The target was a DUF7344 domain-containing protein from Natronococcus, and the sequence used may represent only one domain of it. The binding site was a mostly helical surface, formed by a stretch near the N-terminus and another near the C-terminus, where hydrophobic side chains lay among charged ones.

Target sequence: MSWAKGNKSRQKIESACKLDEALTLFSNNLRRQLLESLSKNTTEKTEAVALEDIEWKTEYTESVLLELHHTHLPKLSTVGYIEWEEEAGEVRRGPNFDEIEPLTVLVDEHRDKLPGSPS

Starting binder, a 64-residue minibinder: NSEEEKKEKIEDAKEIFEDLMEVLEKAYEKFKKQGDEEMLYAIPALRALITERFEEELKEILNQ

Modelled complex:
């Protein structure tokens, strides 16, 4: 991303706001896992993933499904990071996925470096 | 490709970089409060990546 691109005031505000928004959405582990799955398991915006097929790191219970359905999928859809096909129970990359994907990749690459992680 | 254009591009890049650093600092404190160790480890790495890209952008501006 070019740091010197476009209208100075508007470009500056948008860049910082987009990073802040991405980090806010990353504050929940279920949202991180969903975005990571889309980054790893799809290559095109048209490729959908069924929620039940995602390799969740937590047990996929009814409580988790309700939380995804009522909170996380709407949040991610509203900001354009995903497109949610509620009737099909599927998600795909949204129009703004490119704005958050680098963060998902970075977190994944550094996961093995967490304190107490098995070597 | 005047010296004035280079100065303006450098100023724009610095302001964007500073705003991004403020966002990262705020996020770090938020994740620290949450006890989110995965993100606490990731934020320093993200800061380093953004800093590297900022330095590369400055080099490109100066070498055009």
């Amino acid at each position: 991303m070019s740091w010197a691109k476009g209208n100075k005031s508007r470009q500056k505000i948008e860049s910082a706001c987009k990073l802040d928004e991405a980090l806010t959405l990353f504050s929940n582990n279920l949202r991180r896992q969903l975005l990571e799955s889309l980054s790893k398991n799809t290559t095109e915006k048209t490729e959908a993933v069924a929620l039940e097929d995602i390799e969740w790191k937590t047990e996929y219970t009814e409580s988790v499904l309700l939380e995804l359905h009522h909170t996380h999928l709407p949040k991610l859809s509203t900001v354009g990071y995903i497109e949610w096909e509620e009737e099909a129970g599927e998600v795909r990359r949204g129009p703004n996925f490119d704005e958050i994907e680098p963060l998902t990749v970075l977190v994944d690459e550094h996961r093995d470096k967490l304190p107490g992680s098995p070597s | 490709n005047s010296e004035e254009e280079k100065k303006e591009k450098i100023e724009d890049a610095k302001e964007i970089f500073e705003d991004l650093m403020e966002v990262l600092e705020k996020a770090y404190e938020k994740f620290k409060k949450q006890g989110d160790e995965e993100m606490l480890y990731a934020i320093p790495a993200l800061r380093a990546l953004i800093t590297e890209r900022f330095e590369e952008e400055l080099k490109e501006i100066l070498n055009q």

All structures and effects on binding described here were predicted by computation, and none was measured.

The first helix of the binder ran along target residues from W3 to S27. A loop led into its second helix, which met target R32 and the segment from L106 to L114. Each design introduced one or two replacements into the working design, the best binder up to that point, and was compared with it.

The first design carried V23Y, in the binder's first helix, where the valine had rested against target A16, L19 and D20. Computed binding fell sharply, and the replacement was discarded. The variant could not be placed on the target with confidence, so the tyrosine's contacts were unknown. A position this close to the target helix probably had little room for an aromatic ring.

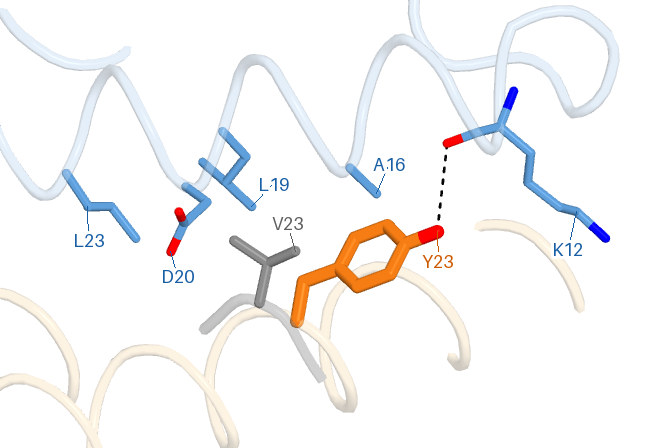
Binder replacement V23Y beside target K12, A16, L19, D20 and L23, with the old side chain in gray, the new one in orange and target residues in blue. In every panel, a dashed line is a polar contact in that particular model; a bond that most other predictions lack is treated as absent in the text.

A13W altered an earlier part of the same helix, where the alanine had touched target W3. The modelled interaction became much weaker, and the alanine was kept. No reliable complex emerged. Tryptophan is far larger than alanine and may have crowded the target's N-terminus instead of stacking with W3.

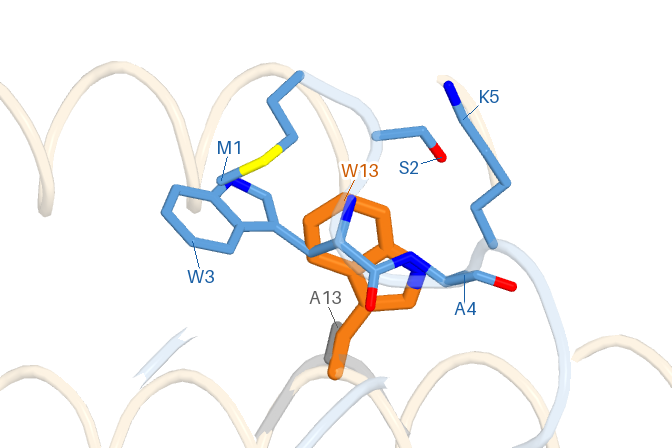
A13W, overlaid on the pose of the earlier design, with target M1, S2, W3, A4 and K5.

In F31L, leucine replaced a phenylalanine that had lain against target F26 and S27, near the end of the binder's first helix. This design was set aside after a large drop in computed binding. Its position on the target was uncertain. Leucine is also hydrophobic, so the loss suggested that the size or flat shape of the ring mattered.

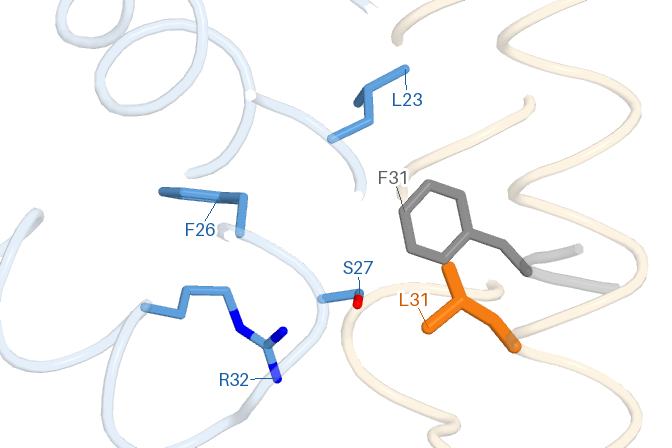
F31L with target L23, F26, S27 and R32.

The next replacement, A27E, put an acidic side chain where binder A27 had contacted target L23. The modelled interaction weakened greatly, and the working design was unchanged. Although no dependable geometry was obtained, target D20 lay nearby, and repulsion between the two carboxylates was a plausible cause.

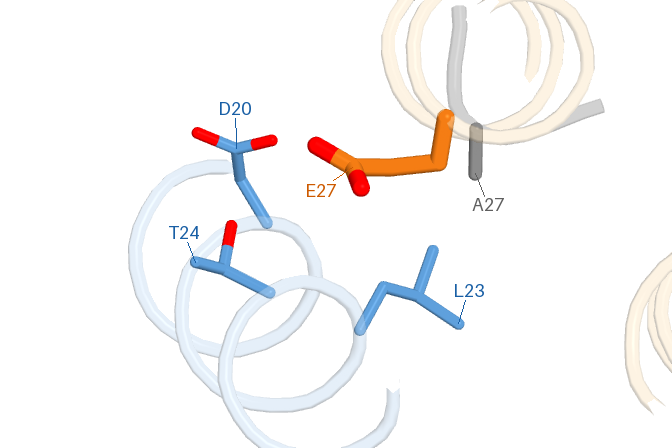
A27E with target D20, L23 and T24.

E57L lay late in the binder's second helix, where the glutamate had touched target W3. Computed binding went down, and the leucine was not retained. The binding mode was unresolved. Leucine might seem a natural partner for tryptophan, and the original contact did not explain the loss.

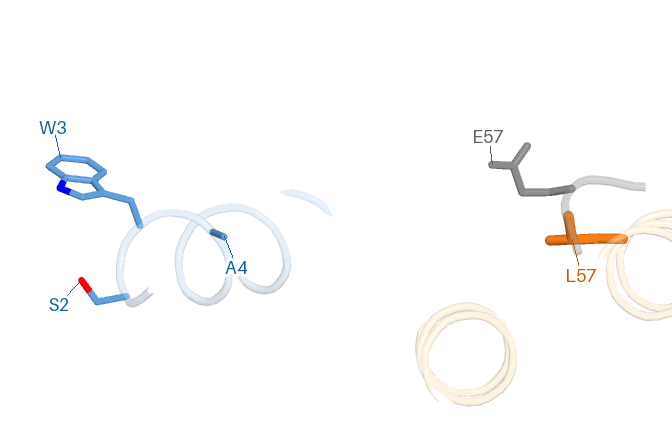
E57L with target S2, W3 and A4.

D36G changed the loop between the binder's helices, removing an aspartate that had formed a salt bridge with target R32. The result was a far weaker modelled interaction, so the aspartate stayed. There was no trustworthy placement to inspect. Glycine cannot pair with arginine and also makes a loop more flexible, and either effect could have contributed.

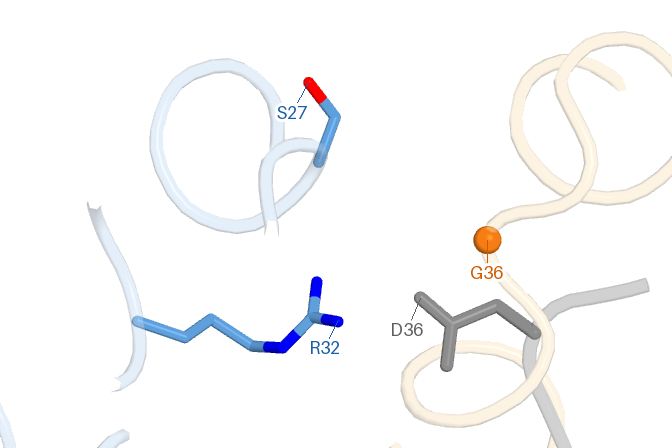
D36G with target S27 and R32.

E15Y and Q34E were introduced together in the first helix. Binder E15 had formed a salt bridge with target K8, while Q34 had only grazed target S27. Computed binding declined, and neither replacement was kept. The predicted arrangement was unreliable. Losing the charge pair with K8 was one possible reason, but the effects of the two replacements could not be separated.

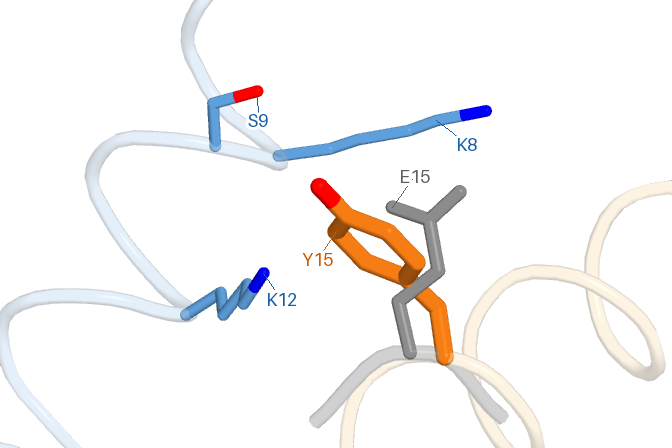
E15Y with target K8, S9 and K12.

Another pair combined D19E, at a residue that had lain against target K12, with E57I, at the glutamate beside target W3. The modelled interaction was weaker, and both were dropped. This variant also lacked a well-defined position on the target. The result was consistent with E57L, in which a hydrophobic residue occupied the same position, although the longer acid at binder position 19 might have shared responsibility.

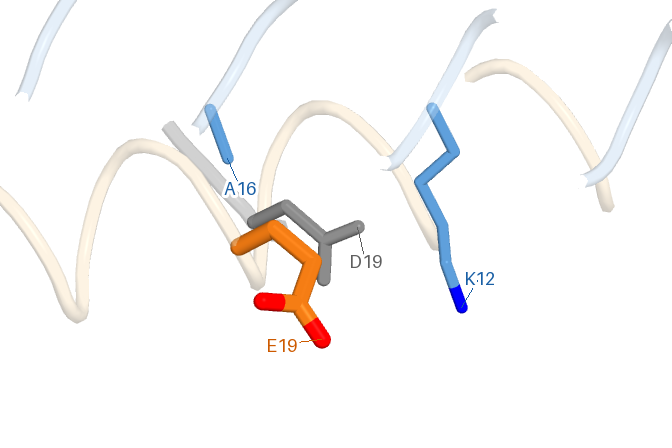
D19E with target K12 and A16.

A42V enlarged a residue of the second helix that had touched target V107. Computed binding went up, and this became the working design. The valine reached target L106 as well as V107. Elsewhere, binder I43 came against target L23 and binder L46 against target L103, while binder M39 lost contact with V107. The added methyl groups probably filled space in the hydrophobic patch and allowed the helix to sit more snugly.

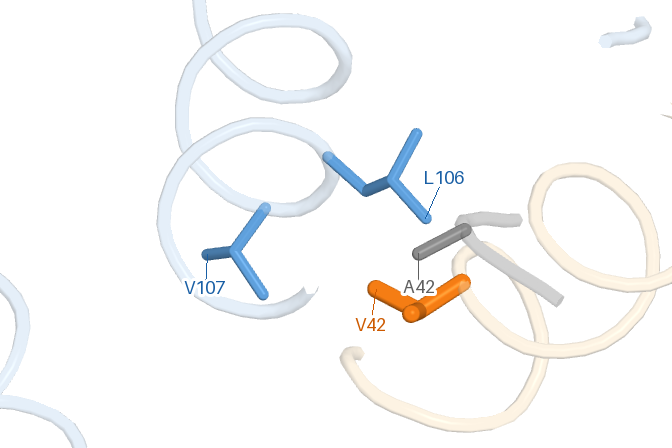
A42V with target L106 and V107.

D12S and L46F were then tested together on the valine-containing binder. D12, in the first helix, had formed a salt bridge with target K8, and L46, in the second, had rested on target L103 and L106. The modelled interaction weakened markedly, and the pair was rejected. No credible pose was found. A lost charge pair, an oversized ring or both could have been responsible.

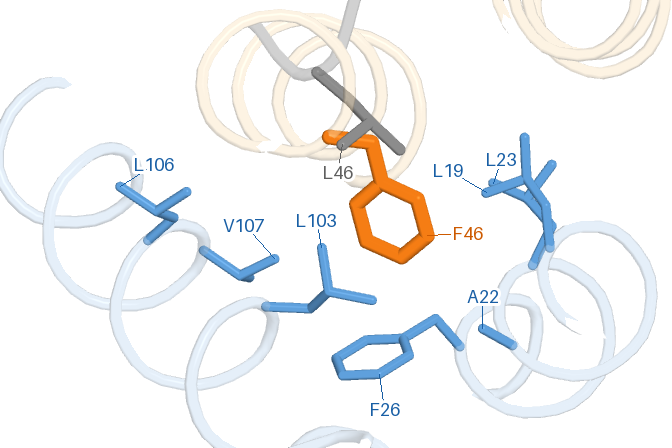
L46F with target L19, A22, L23, F26, L103, L106 and V107.

L20Q placed a polar side chain in the first helix, where the leucine had contacted target S15 and L19. Computed binding was essentially unchanged, and the working design kept its leucine. The glutamine remained against L19 and formed a hydrogen bond with S15. That bond may have offset the loss of hydrophobic surface at a position facing both polar and nonpolar residues.

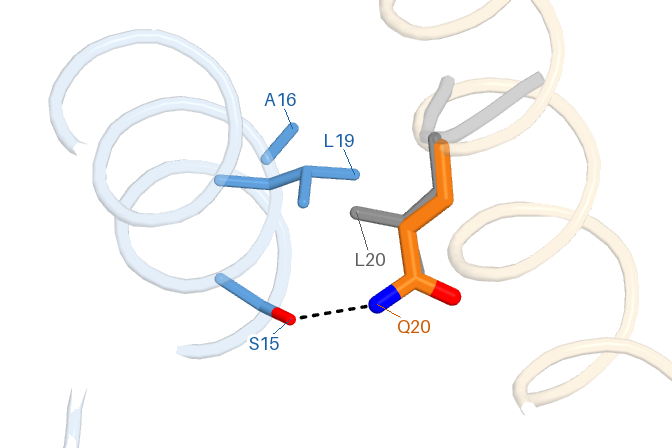
L20Q with target S15, A16 and L19.

The next design combined A27K and E38L. Binder A27 had touched target L23, and binder E38, at the start of the second helix, had contacted target V107 and formed salt bridges with target R32, K57 and R111. The modelled interaction grew stronger, and both replacements entered the working design.

The lysine lay along target D20 and L23, forming a salt bridge with D20 and a hydrogen bond with target T24. The leucine rested against target V107, H110, R111 and L114. Binder V42 also gained contact with H110, while binder L46 lost contact with L103. The lysine's charge appeared to suit the acidic surroundings that may have repelled glutamate in A27E, and the leucine exchanged salt bridges for hydrophobic contact. This design alone did not show how much each contributed.

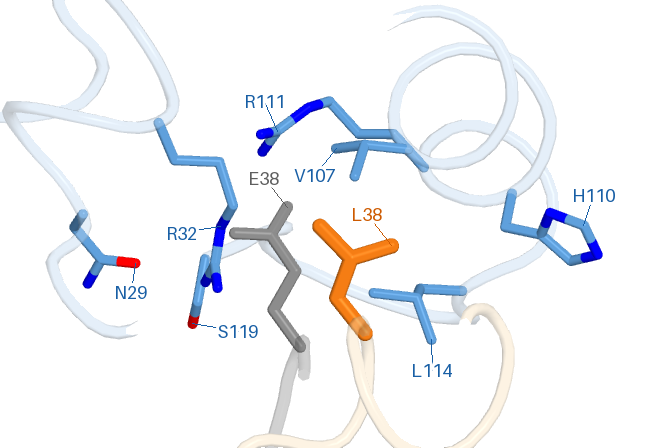
E38L with target N29, R32, V107, H110, R111, L114 and S119.

F31N and M39S introduced small polar residues on either side of the binder's loop. In the working design, F31 had touched target S27 and M39 had touched target R32. Computed binding dropped steeply, and neither was carried forward. The model did not settle on a convincing complex. Removing two large nonpolar side chains probably left this region poorly filled, though neither replacement could be blamed individually.

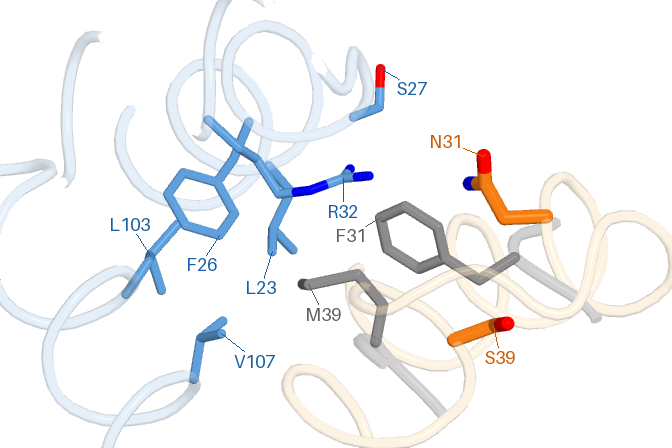
M39S and F31N with target L23, F26, S27, R32, L103 and V107.

F31Y added only a hydroxyl group to the binder ring that lay against target S27. The modelled interaction became weaker, and phenylalanine was retained. The tyrosine kept the S27 contact and formed a hydrogen bond with the backbone of target L23. However, binder L38 shifted from target R111 and L114 to R32, and binder M39 shifted from R32 to S27. Accommodating the hydroxyl may have disturbed neighboring contacts by more than the new bond was worth. Together with F31L, this suggested a rather exact fit for phenylalanine.

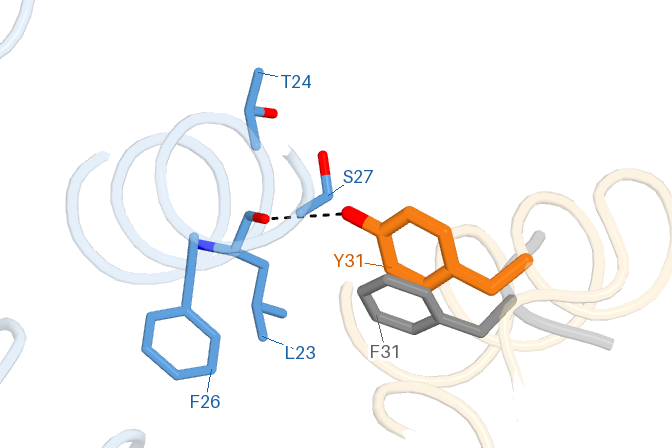
F31Y with target L23, T24, F26 and S27.

L46W enlarged the second-helix leucine, which at this stage contacted target L106. Computed binding went down by a wide margin, and the design was discarded. The tryptophan itself reached more of the target, touching L19, P102, L103 and L106, and binder L38 and M39 gained contacts with target R32 and S27, respectively. Meanwhile binder I16 lost target K12, binder L38 lost target R111, and the salt bridge between binder D36 and R32 disappeared. The bulky ring probably wedged the binder out of its preferred position.

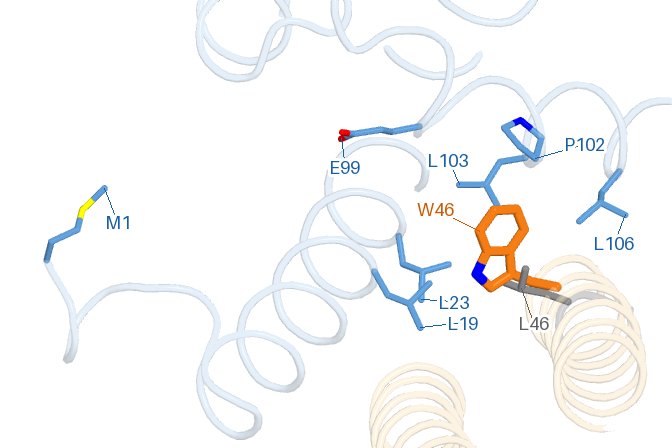
L46W with target M1, L19, L23, E99, P102, L103 and L106.

L46F was next made on its own, again replacing the leucine beside target L106. The modelled interaction was much weaker, so the leucine remained. Like tryptophan, phenylalanine touched target L19, P102, L103 and L106. Binder L38 again moved from target R111 to R32, and both the salt bridge from binder D36 and the contact from binder M39 to R32 were lost. Aromatic rings seemed too large here, despite their additional local contacts. L46F might therefore have accounted for the earlier loss when it was paired with D12S.

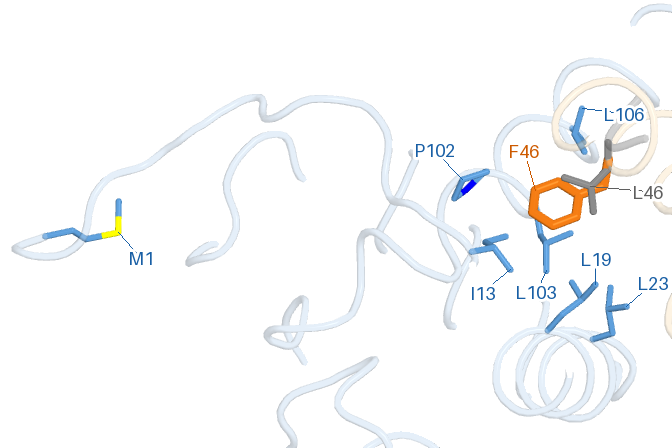
L46F with target M1, I13, L19, L23, P102, L103 and L106.

L38Y placed an aromatic residue at the start of the second helix, where the leucine had contacted target V107, H110, R111 and L114. Computed binding rose, and the variant became the working design. The tyrosine kept V107 and L114 but exchanged H110 and R111 for target R32 and P115. Binder M39, Y41 and L46 gained contacts with target S27, K113 and L103, respectively. Binder D36 and M39 lost their interactions with R32, and binder V42 lost target L106.

This position near the edge of the site apparently had room for a ring, whose flat face is well suited to arginine and proline side chains. The gain also indicated that the D36 salt bridge was dispensable in this setting, so its loss alone was unlikely to explain the results at binder position 46.

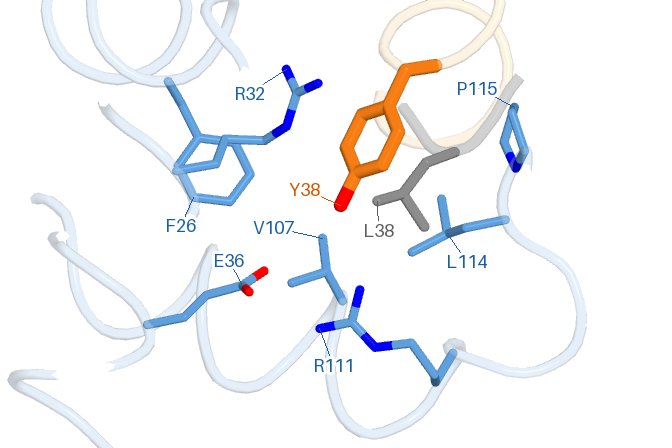
L38Y with target F26, R32, E36, V107, R111, L114 and P115.

V23E returned to the first-helix valine that sat against target A16, L19 and D20. A large fall in computed binding followed, and the valine was kept. The binder's location could not be established reliably. Glutamate would have brought a negative charge close to D20 and onto a partly nonpolar surface. Taken with V23Y, the result suggested that the position needed a side chain both compact and hydrophobic.

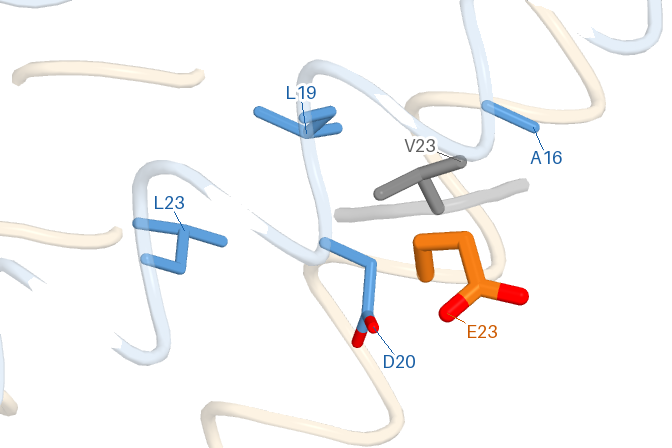
V23E with target A16, L19, D20 and L23.

K27A restored the original alanine in place of the binder lysine, which had lain along target D20 and L23, paired with the charge of D20 and hydrogen-bonded to target T24. The modelled interaction became far weaker, and the lysine was retained. The alanine made only marginal contact with L23. New contacts did not compensate, although binder K30 formed a hydrogen bond with T24, binder Y41 reached target P115 and binder I50 reached target W3. This reversal isolated the lysine's contribution in the working design, which probably came from its combination of length and positive charge.

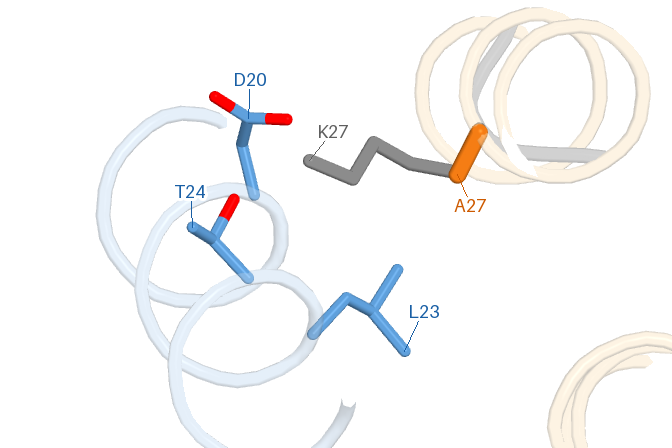
K27A with target D20, L23 and T24.

The best design overall was the one obtained with L38Y, which differed from the starting binder by A27K, E38Y and A42V. Its computed binding was far above that of the start, and its interface was predicted with confidence.

Final binder: NSEEEKKEKIEDAKEIFEDLMEVLEKKYEKFKKQGDEYMLYVIPALRALITERFEEELKEILNQ

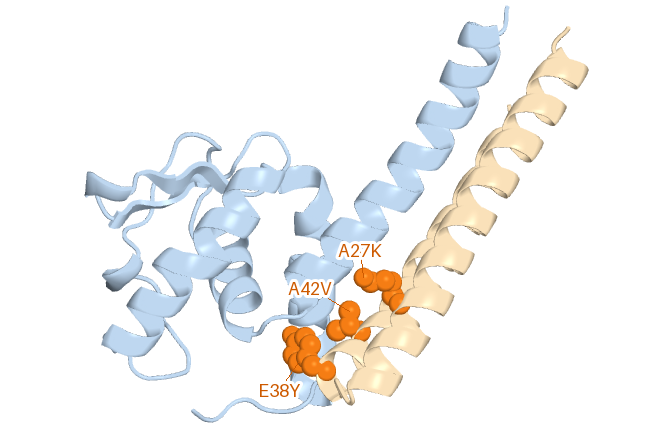
The whole final complex, with the target in pale blue, the binder in pale orange and the side chains that differ from the start as orange spheres.

Along the binder's first helix, the predictions favored a compact hydrophobic residue, valine, at position 23 against target A16, L19 and D20. They favored lysine at position 27, reaching across target L23 to D20 and T24, and phenylalanine at position 31 beside target S27. Position 20 accepted either leucine or glutamine. Binder D12 paired with target K8 and binder L24 touched target L19 in the final model, but neither was tested alone.

On the second helix, the predictions favored tyrosine at position 38, among target R32, V107, L114 and P115, and leucine at position 46, against target L103 and L106. Valine was preferred to alanine at position 42, although its direct contacts did not persist in the final model. Binder M39, Y41, I43 and A45 completed this largely hydrophobic face.

The replacements to avoid, according to the predictions, were acids at binder positions 23 and 27 near target D20, a return to alanine at 27, and aromatic rings at 13, 23 and 46. Leucine or tyrosine at 31, glycine at 36 and leucine at 57 also lowered computed binding. Overall, the models favored closely fitted hydrophobic side chains in the middle of the site, a positive charge beside target D20 and an aromatic ring at the edge near target P115.